A two-helix minibinder for 3-hydroxybutyryl-CoA dehydrogenase

The target is a 3-hydroxybutyryl-CoA dehydrogenase from Chloroflexota, or possibly one domain of it. The site is a mostly helical surface, with some strands and loops, that mixes nonpolar and charged side chains.

Target sequence: MRIRTIIIIGETEFKTKLQELFSKAGFKVIMSDLNQDYDKQASEADLVLETVSEDIVLKEEVFKRCDAKCPEQAILATTTAKPWVTQIAEVTRRPEKVVGLNFTKNPFDEKYLVQIIRGLQTSDDTIQVSKELLEQVGVTAVKIGETPGYILDRVIASVVNEAALMYTTKLATVEDIDKMMKICTNWPMGPFEFADTIGVDKVVEILESLSQQLGPRYLPCFLLRKMVNAGWLGKKTKRGFYIYS

Starting binder, 66 residues: GKEEARRYYEIFKEFFDEIQQLYDDFLELAEKNRDYPDEELERLILMLQRMMYNMDKMMDKLKMMM

Predicted starting complex, target first:
């Protein structure tokens, strides 16, 4: 099956970025919000990209609807960062055509890194078509099981965790730590600027996932948890380690 | 100044130790999965090696200022 028409269903900012990416590669891209009647457009799609909020019930509703309306051959993809691909596939009658495509922007070179997340029932054919799709778009694709999240993000989150501990012990200021790390790593931003860019809540999620795999030393430090509880999540809340206008 | 160099050395030392631990943990993970190689994990290990090398060189420079 060859993908020509893609429908993106979800939040405005992320789907706009995806629309630009896939349109530049020559795909026909249809964009819709959850509350629009997209049944006719779904009936024309070879691929669904679901980008709604990280709410499992909402994602399951989208997949049930697309399963009922999309052509039999259509691939149904979620962009979730959660380990939900198998669960989402179970609400469809085409679980072998359900896959995860988690898009992450590489903080070092601004290129997209895409994880192909294989659910328990995802077929080899679906994985292969997904690889070919992403090669045509010119992004890096990495197949991993149900463990979403790039390993690079895990290193950065671990460095953020250590940086937060240093700040807590008053070893150095936020600005000093970011400056030193940029110099020694040649990263485009320091750990605190990175945390504020992706969200302190996202850093906590990555660290909790990493701790499950590698042990408790990777658990988020108390400062990061307090910041999340205070709603200091970074740029999106105009306050994190830094203050934004 | 000597005080600033010592403070920066301590920052680099803390990050070097953390990067070293990540490197060791991810090497162990790669060994557990050697029958199913992971290209992302392999690239990450190489990146960690490069980071440790750069940090070590910077720490040497800071020691000369202390």
């Amino acid at each position: 099956m060859r993908i020509r028409t893609i429908i993106i269903i979800g939040e405005t900012e992320f789907k706009t970025k995806l629309q630009e990416l896939f349109s530049k590669a020559g795909f026909k891209v249809i964009m819709s919000d959850l509350n629009q009647d997209y049944d006719k457009q779904a009936s024309e799609a070879d691929l669904v990209l679901e980008t709604v909020s990280e709410d499992i019930v909402l994602k399951e509703e989208v997949f049930k609807r697309c399963d009922a309306k999309c052509p039999e051959q259509a691939i149904l993809a979620t962009t979730t960062a959660k380990p939900w691909v198998t669960q989402i596939a179970e609400v469809t009658r085409r679980p072998e055509k359900v896959v995860g495509l988690n898009f992450t922007k590489n903080p070092f070179d601004e290129k997209y890194l895409v994880q192909i997340i294989r659910g328990l029932q995802t077929s080899d054919d679906t994985i292969q078509v997904s690889k070919e799709l992403l090669e045509q778009v010119g992004v890096t694709a990495v197949k991993i099981g149900e463990t979403p999240g790039y390993i690079l993000d895990r290193v950065i989150a671990s460095v953020v965790n250590e940086a937060a501990l240093m700040y807590t012990t008053k070893l150095a200021t936020v600005e000093d730590i970011d400056k030193m790390m940029k110099i020694c790593t040649n990263w485009p931003m320091g750990p605190f600027e990175f945390a504020d860019t992706i969200g302190v809540d996202k850093v906590v999620e990555i660290l909790e996932s990493l701790s499950q795999q590698l042990g408790p030393r990777y658990l988020p430090c108390f400062l990061l948890r307090k910041m999340v509880n205070a709603g200091w999540l970074g740029k999106k809340t105009k306050r994190g380690f830094y203050i934004y206008s | 100044g000597k005080e600033e160099a010592r403070r920066y050395y301590e920052i680099f030392k803390e990050f070097f130790d953390e990067i070293q631990q990540l490197y060791d943990d991810f090497l162990e993970l790669a060994e557990k999965n050697r029958d199913y190689p992971d290209e992302e994990l392999e690239r990450l290990i190489l990146m960690l090696q490069r980071m440790m090398y750069n940090m070590d060189k910077m720490m040497d420079k800071l020691k000369m200022m202390m």

All structures and outcomes here are computed, so each shift in binding is a prediction rather than a measurement. Every variant makes one change to the incumbent, the best binder so far, and is compared with it.

1. What does Phe12Val do in the binder's first helix? It is predicted to boost binding, and the variant becomes the incumbent. Phenylalanine lies against target Met180 and Cys184. Valine keeps only Cys184, which binder Met58 now also reaches, so the smaller side chain may let its neighbours settle closer.

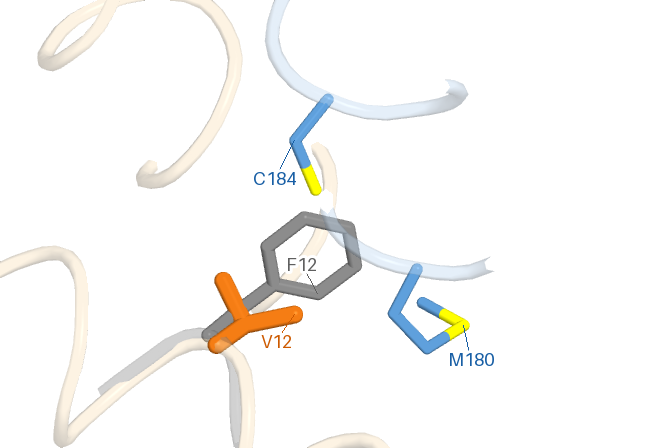
Phe12Val beside target Met180 and Cys184, with the old side chain gray, the new one orange and target residues blue. Dashes in these pictures mark polar contacts in a single prediction; the text counts only contacts that most of the models share.

2. How does Ile19Gln, further along that helix, fare? Computed binding goes down sharply, so isoleucine stays. It only grazes target Val159, and the variant cannot be placed reliably on the target, so contacts explain little. Burying a polar amide among nonpolar groups may be costly.

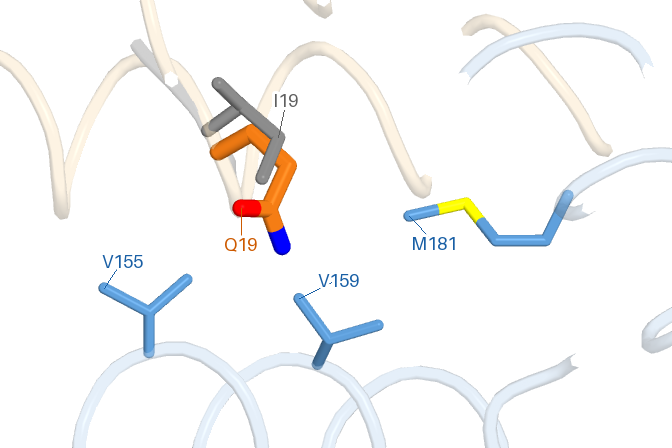
Ile19Gln, laid onto the incumbent's pose, near target Val155, Val159 and Met181.

3. What follows from Phe15Trp in the first helix? The variant is predicted to bind far more weakly and is dropped. Phenylalanine nestles among target Val159, Glu162, Ala163, Met166, Ile177 and Met181. With tryptophan no dependable arrangement emerges, probably because the double ring is too large for this pocket.

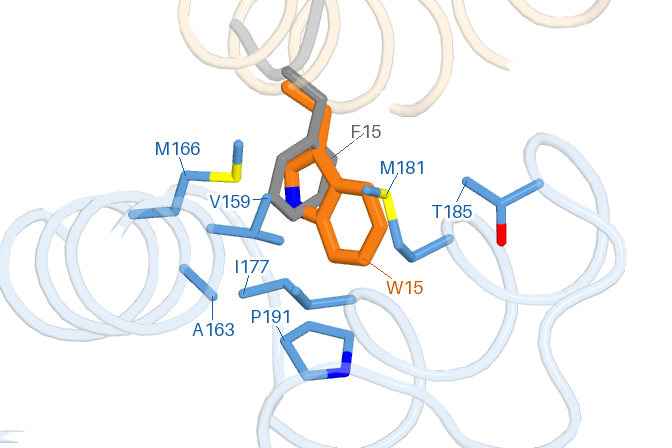
Phe15Trp, overlaid on the incumbent's pose, among target Val159, Ala163, Met166, Ile177 and Met181.

4. Where does the first-helix change Glu18Leu rank? It scores above the incumbent and is carried forward. Glutamate forms a salt bridge with target Arg217 but sits against the like charge of target Glu162. Leucine touches target Ser158, Val159 and Glu162, while binder Asp38 gains contacts with target Ile144 and Gly145. Less repulsion and better packing plausibly outweigh the lost bridge.

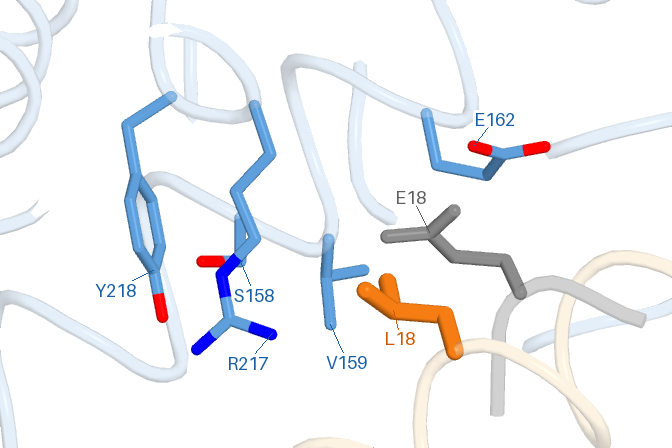
Glu18Leu with target Ser158, Val159, Glu162 and Arg217.

5. What happens with Arg7Trp, near the binder's amino terminus? The modelled interaction gets weaker, and arginine remains. Arginine touches target Ala172; tryptophan also reaches target Leu171, which binder Glu10 and Ile11 no longer contact. The bulky ring may displace its neighbours, although Ile11 picks up target Met166.

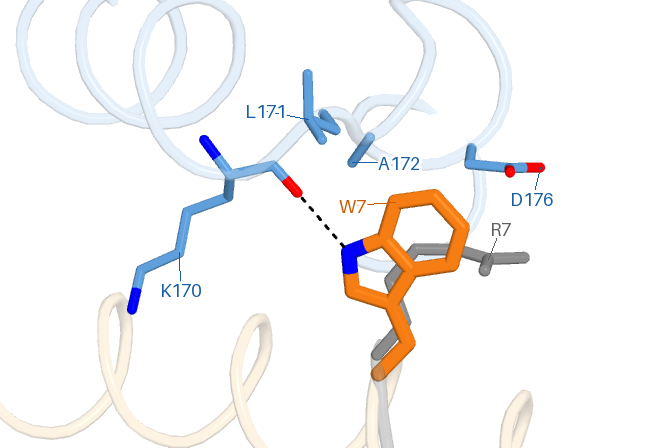
Arg7Trp near target Leu171, Ala172 and Asp176.

6. How does Phe26Lys, late in the first helix, compare? It is predicted to diminish binding greatly and is set aside. The ring rests on target Ile151, Arg154 and Val155, whereas lysine finds no lasting partner, and binder Gln21 and Asp38 lose contacts too. A positive charge probably suits neither the nonpolar patch nor its arginine.

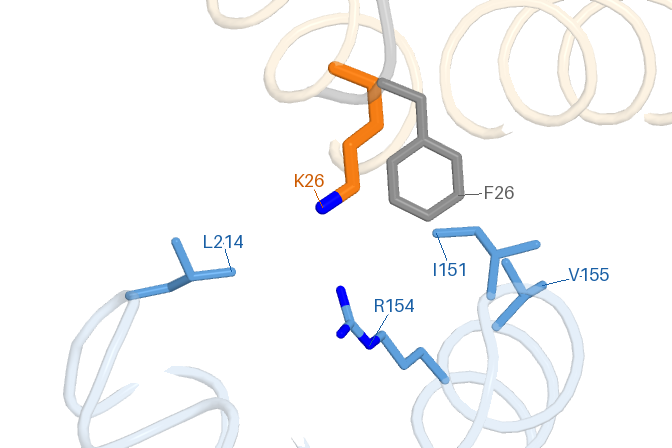
Phe26Lys with target Ile151, Arg154 and Val155.

7. Does Glu40Asp, early in the second helix, alter the prediction? Computed binding is about the same, so the incumbent stands. Both acids touch target Val142, and aspartate adds target Thr140. New contacts from binder Tyr36 and Leu44 may offset those that binder Asp38 loses.

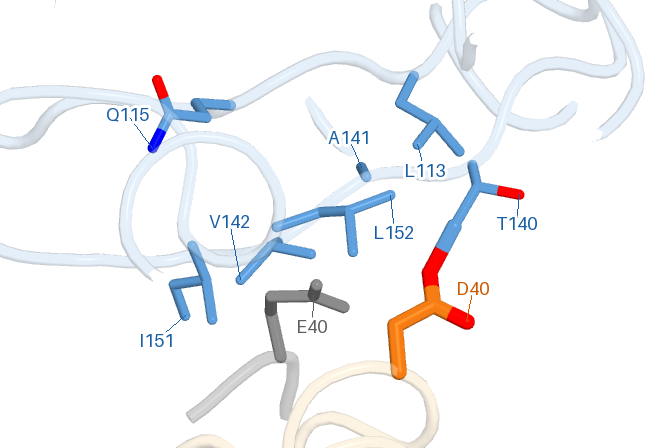
Glu40Asp near target Gln115, Thr140 and Val142.

8. What is the effect of Leu22Lys in the first helix? The variant scores far below the incumbent, which keeps leucine. Leucine lies against target Arg154 and Ser158. Lysine hydrogen-bonds to target Ser158 and Tyr218 but approaches the positive target Arg217, which loses its contact with binder Gln21. Repulsion and lost packing seem to cost more than the hydrogen bonds return.

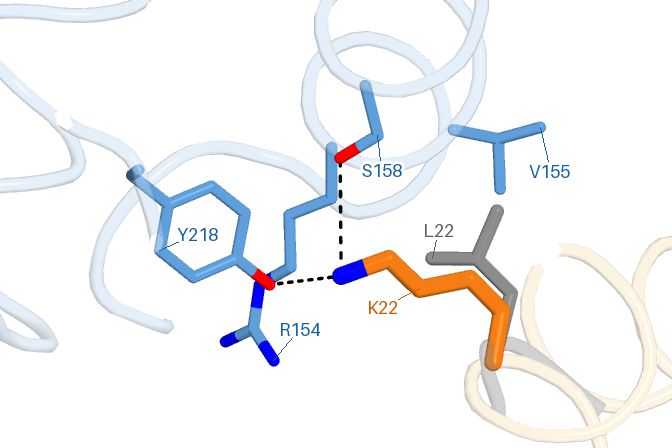
Leu22Lys among target Arg154, Val155, Ser158 and Tyr218.

9. What comes of Glu14Arg, a charge reversal in the first helix? This variant is predicted to bind more tightly and takes over as incumbent. Both side chains touch target Met166, but glutamate puts a negative charge near target Glu162, while arginine forms a salt bridge with it. Turning repulsion into attraction is the likely reason, though several other contacts also shift.

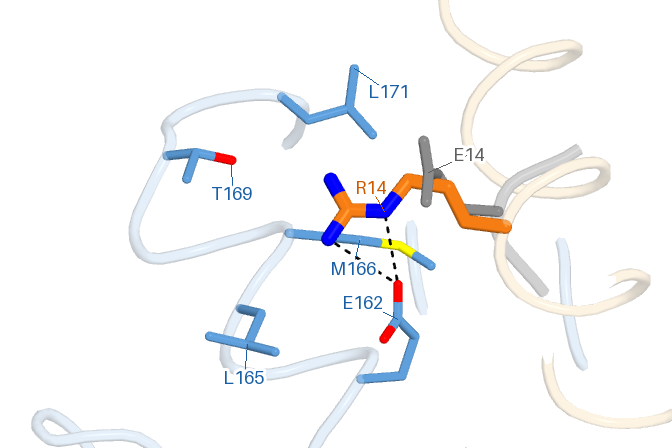
Glu14Arg beside target Glu162, Leu165 and Met166.

10. How does Met58Phe, late in the second helix, turn out? The modelled interaction hardly moves, and methionine is retained. Both residues meet target Met180 and Cys184, and the ring adds target Ile183. That gain may be cancelled by contacts lost at binder Tyr8 and Asn54.

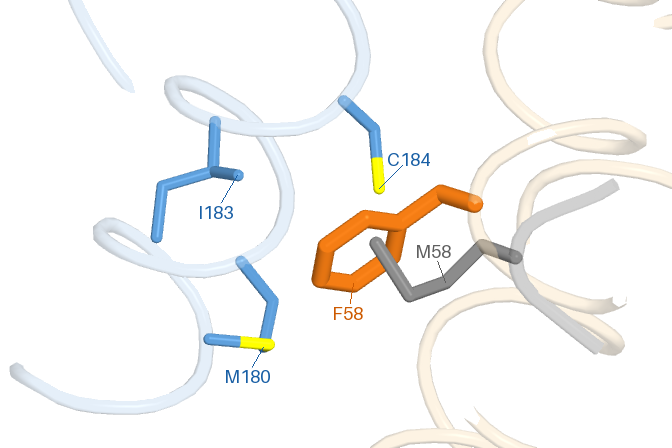
Met58Phe with target Met180, Ile183 and Cys184.

11. What does Arg7Lys do in the first helix? It scores about level with the incumbent and is not adopted. Arginine now touches target Leu171 and Ala172; lysine keeps Ala172 and forms a salt bridge with target Asp176. Either flexible, positive side chain appears to suit this spot better than tryptophan.

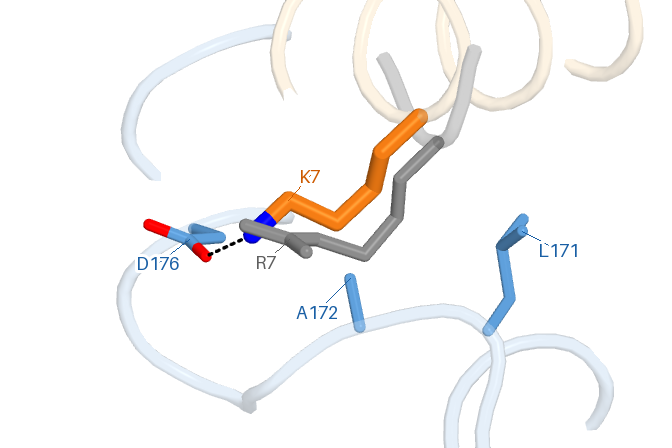
Arg7Lys near target Leu171, Ala172 and Asp176.

12. Where does Phe15Met, in the same helix, rank? Predicted binding is essentially unchanged, so phenylalanine stays. Methionine reaches the same target pocket residues apart from Ile177. Its flexible, nonpolar chain presumably adapts to a space that tryptophan cannot fit.

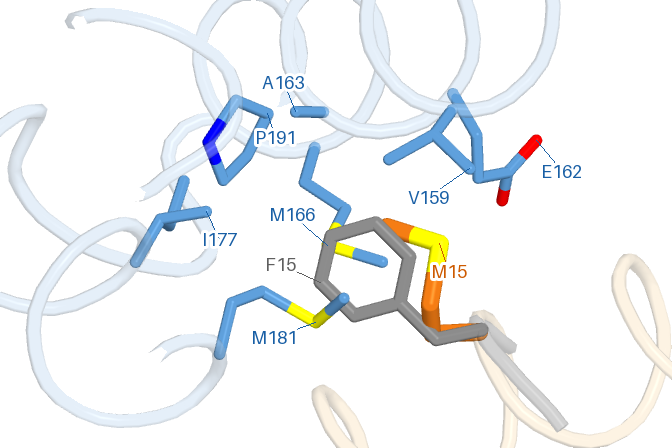
Phe15Met among target Val159, Ala163, Met166, Ile177 and Met181.

13. Does Asn54Asp in the second helix shift the outcome? Computed binding holds roughly steady, and the incumbent remains. Asparagine hydrogen-bonds to the backbone of target Cys184, which aspartate only brushes, and binder Met58 loses target Met180. The hydrogen bond apparently contributes little overall.

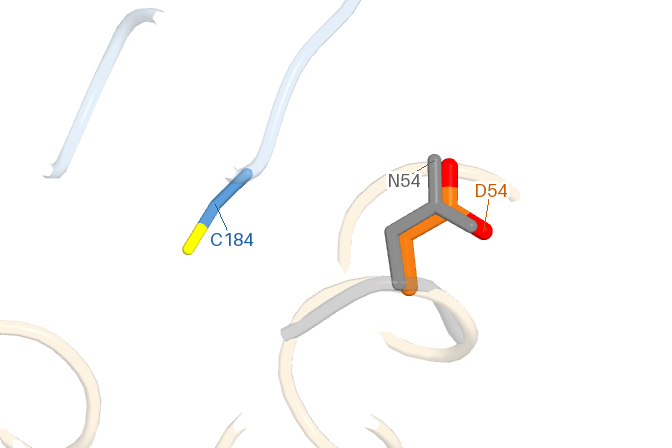
Asn54Asp beside target Cys184.

14. What results from Ile11Val in the first helix? The variant is predicted to bind about as tightly and is not carried forward. Valine keeps target Met166 and Leu171 but gives up Ala172, Ile177 and Met180. The lost contacts do not explain the level result; a smaller nonpolar residue may simply suffice.

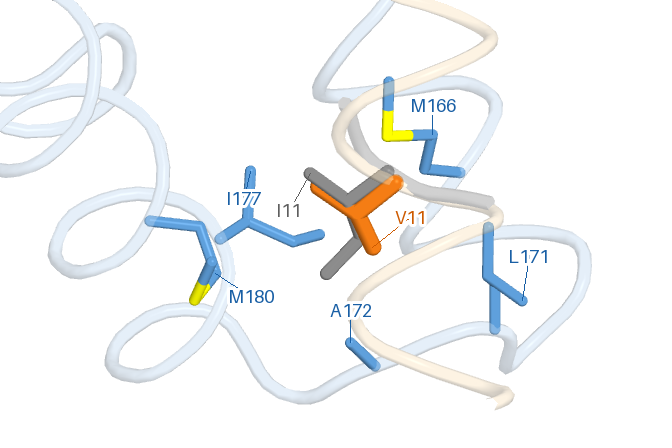
Ile11Val with target Met166, Leu171, Ala172, Ile177 and Met180.

15. How does Leu44Thr fare in the second helix? The modelled interaction gets stronger, and the change is kept. Both residues touch target Ile151, so the benefit may be indirect. Binder Glu40 now meets Ile151 and hydrogen-bonds to the backbone of target Leu152, and binder Met47 reaches Leu152, although binder Leu29 loses Ile151.

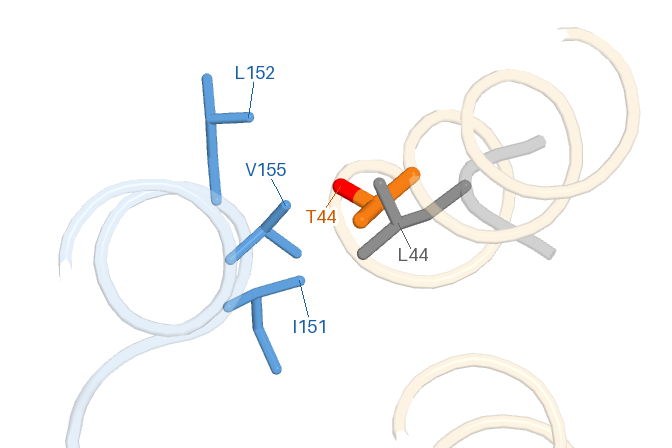
Leu44Thr near target Ile151, Leu152 and Val155.

The best design overall carries Phe12Val/Glu14Arg/Glu18Leu/Leu44Thr. It is predicted to bind far more tightly than the starting binder, through a confidently modelled interface.

Final sequence: GKEEARRYYEIVKRFFDLIQQLYDDFLELAEKNRDYPDEELERTILMLQRMMYNMDKMMDKLKMMM

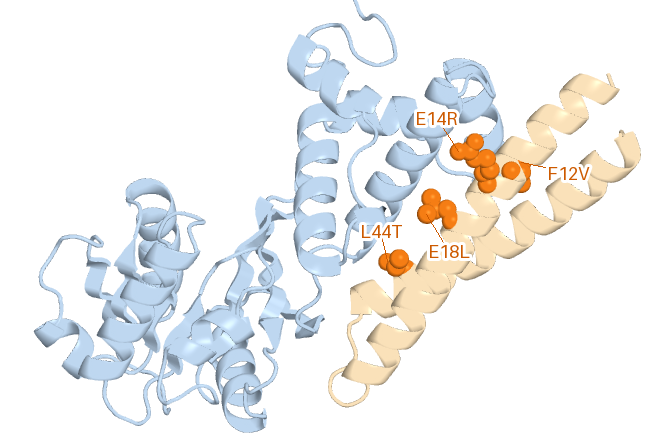
The final complex, with the target pale blue, the binder pale orange and the side chains changed by Phe12Val/Glu14Arg/Glu18Leu/Leu44Thr as orange spheres.

The predictions favor a nonpolar face on the binder's first helix. Position 15 takes phenylalanine or methionine in the pocket around target Val159, Met166 and Met181. Binder Leu22 and Phe26 cover the target surface around Arg154 and Val155, and binder Ile19 is preferred to glutamine despite its slight contact. Near target Glu162, the binder does better with Arg14 and Leu18 than with acids.

Smaller side chains are favored at binder positions 12 and 44: valine against target Cys184 and threonine against target Ile151. Positions 7, 11, 40, 54 and 58 tolerate the conservative changes tried. The predictions argue against tryptophan at 7 or 15, and against lysine at 22 or 26, where it replaces nonpolar packing near target arginines.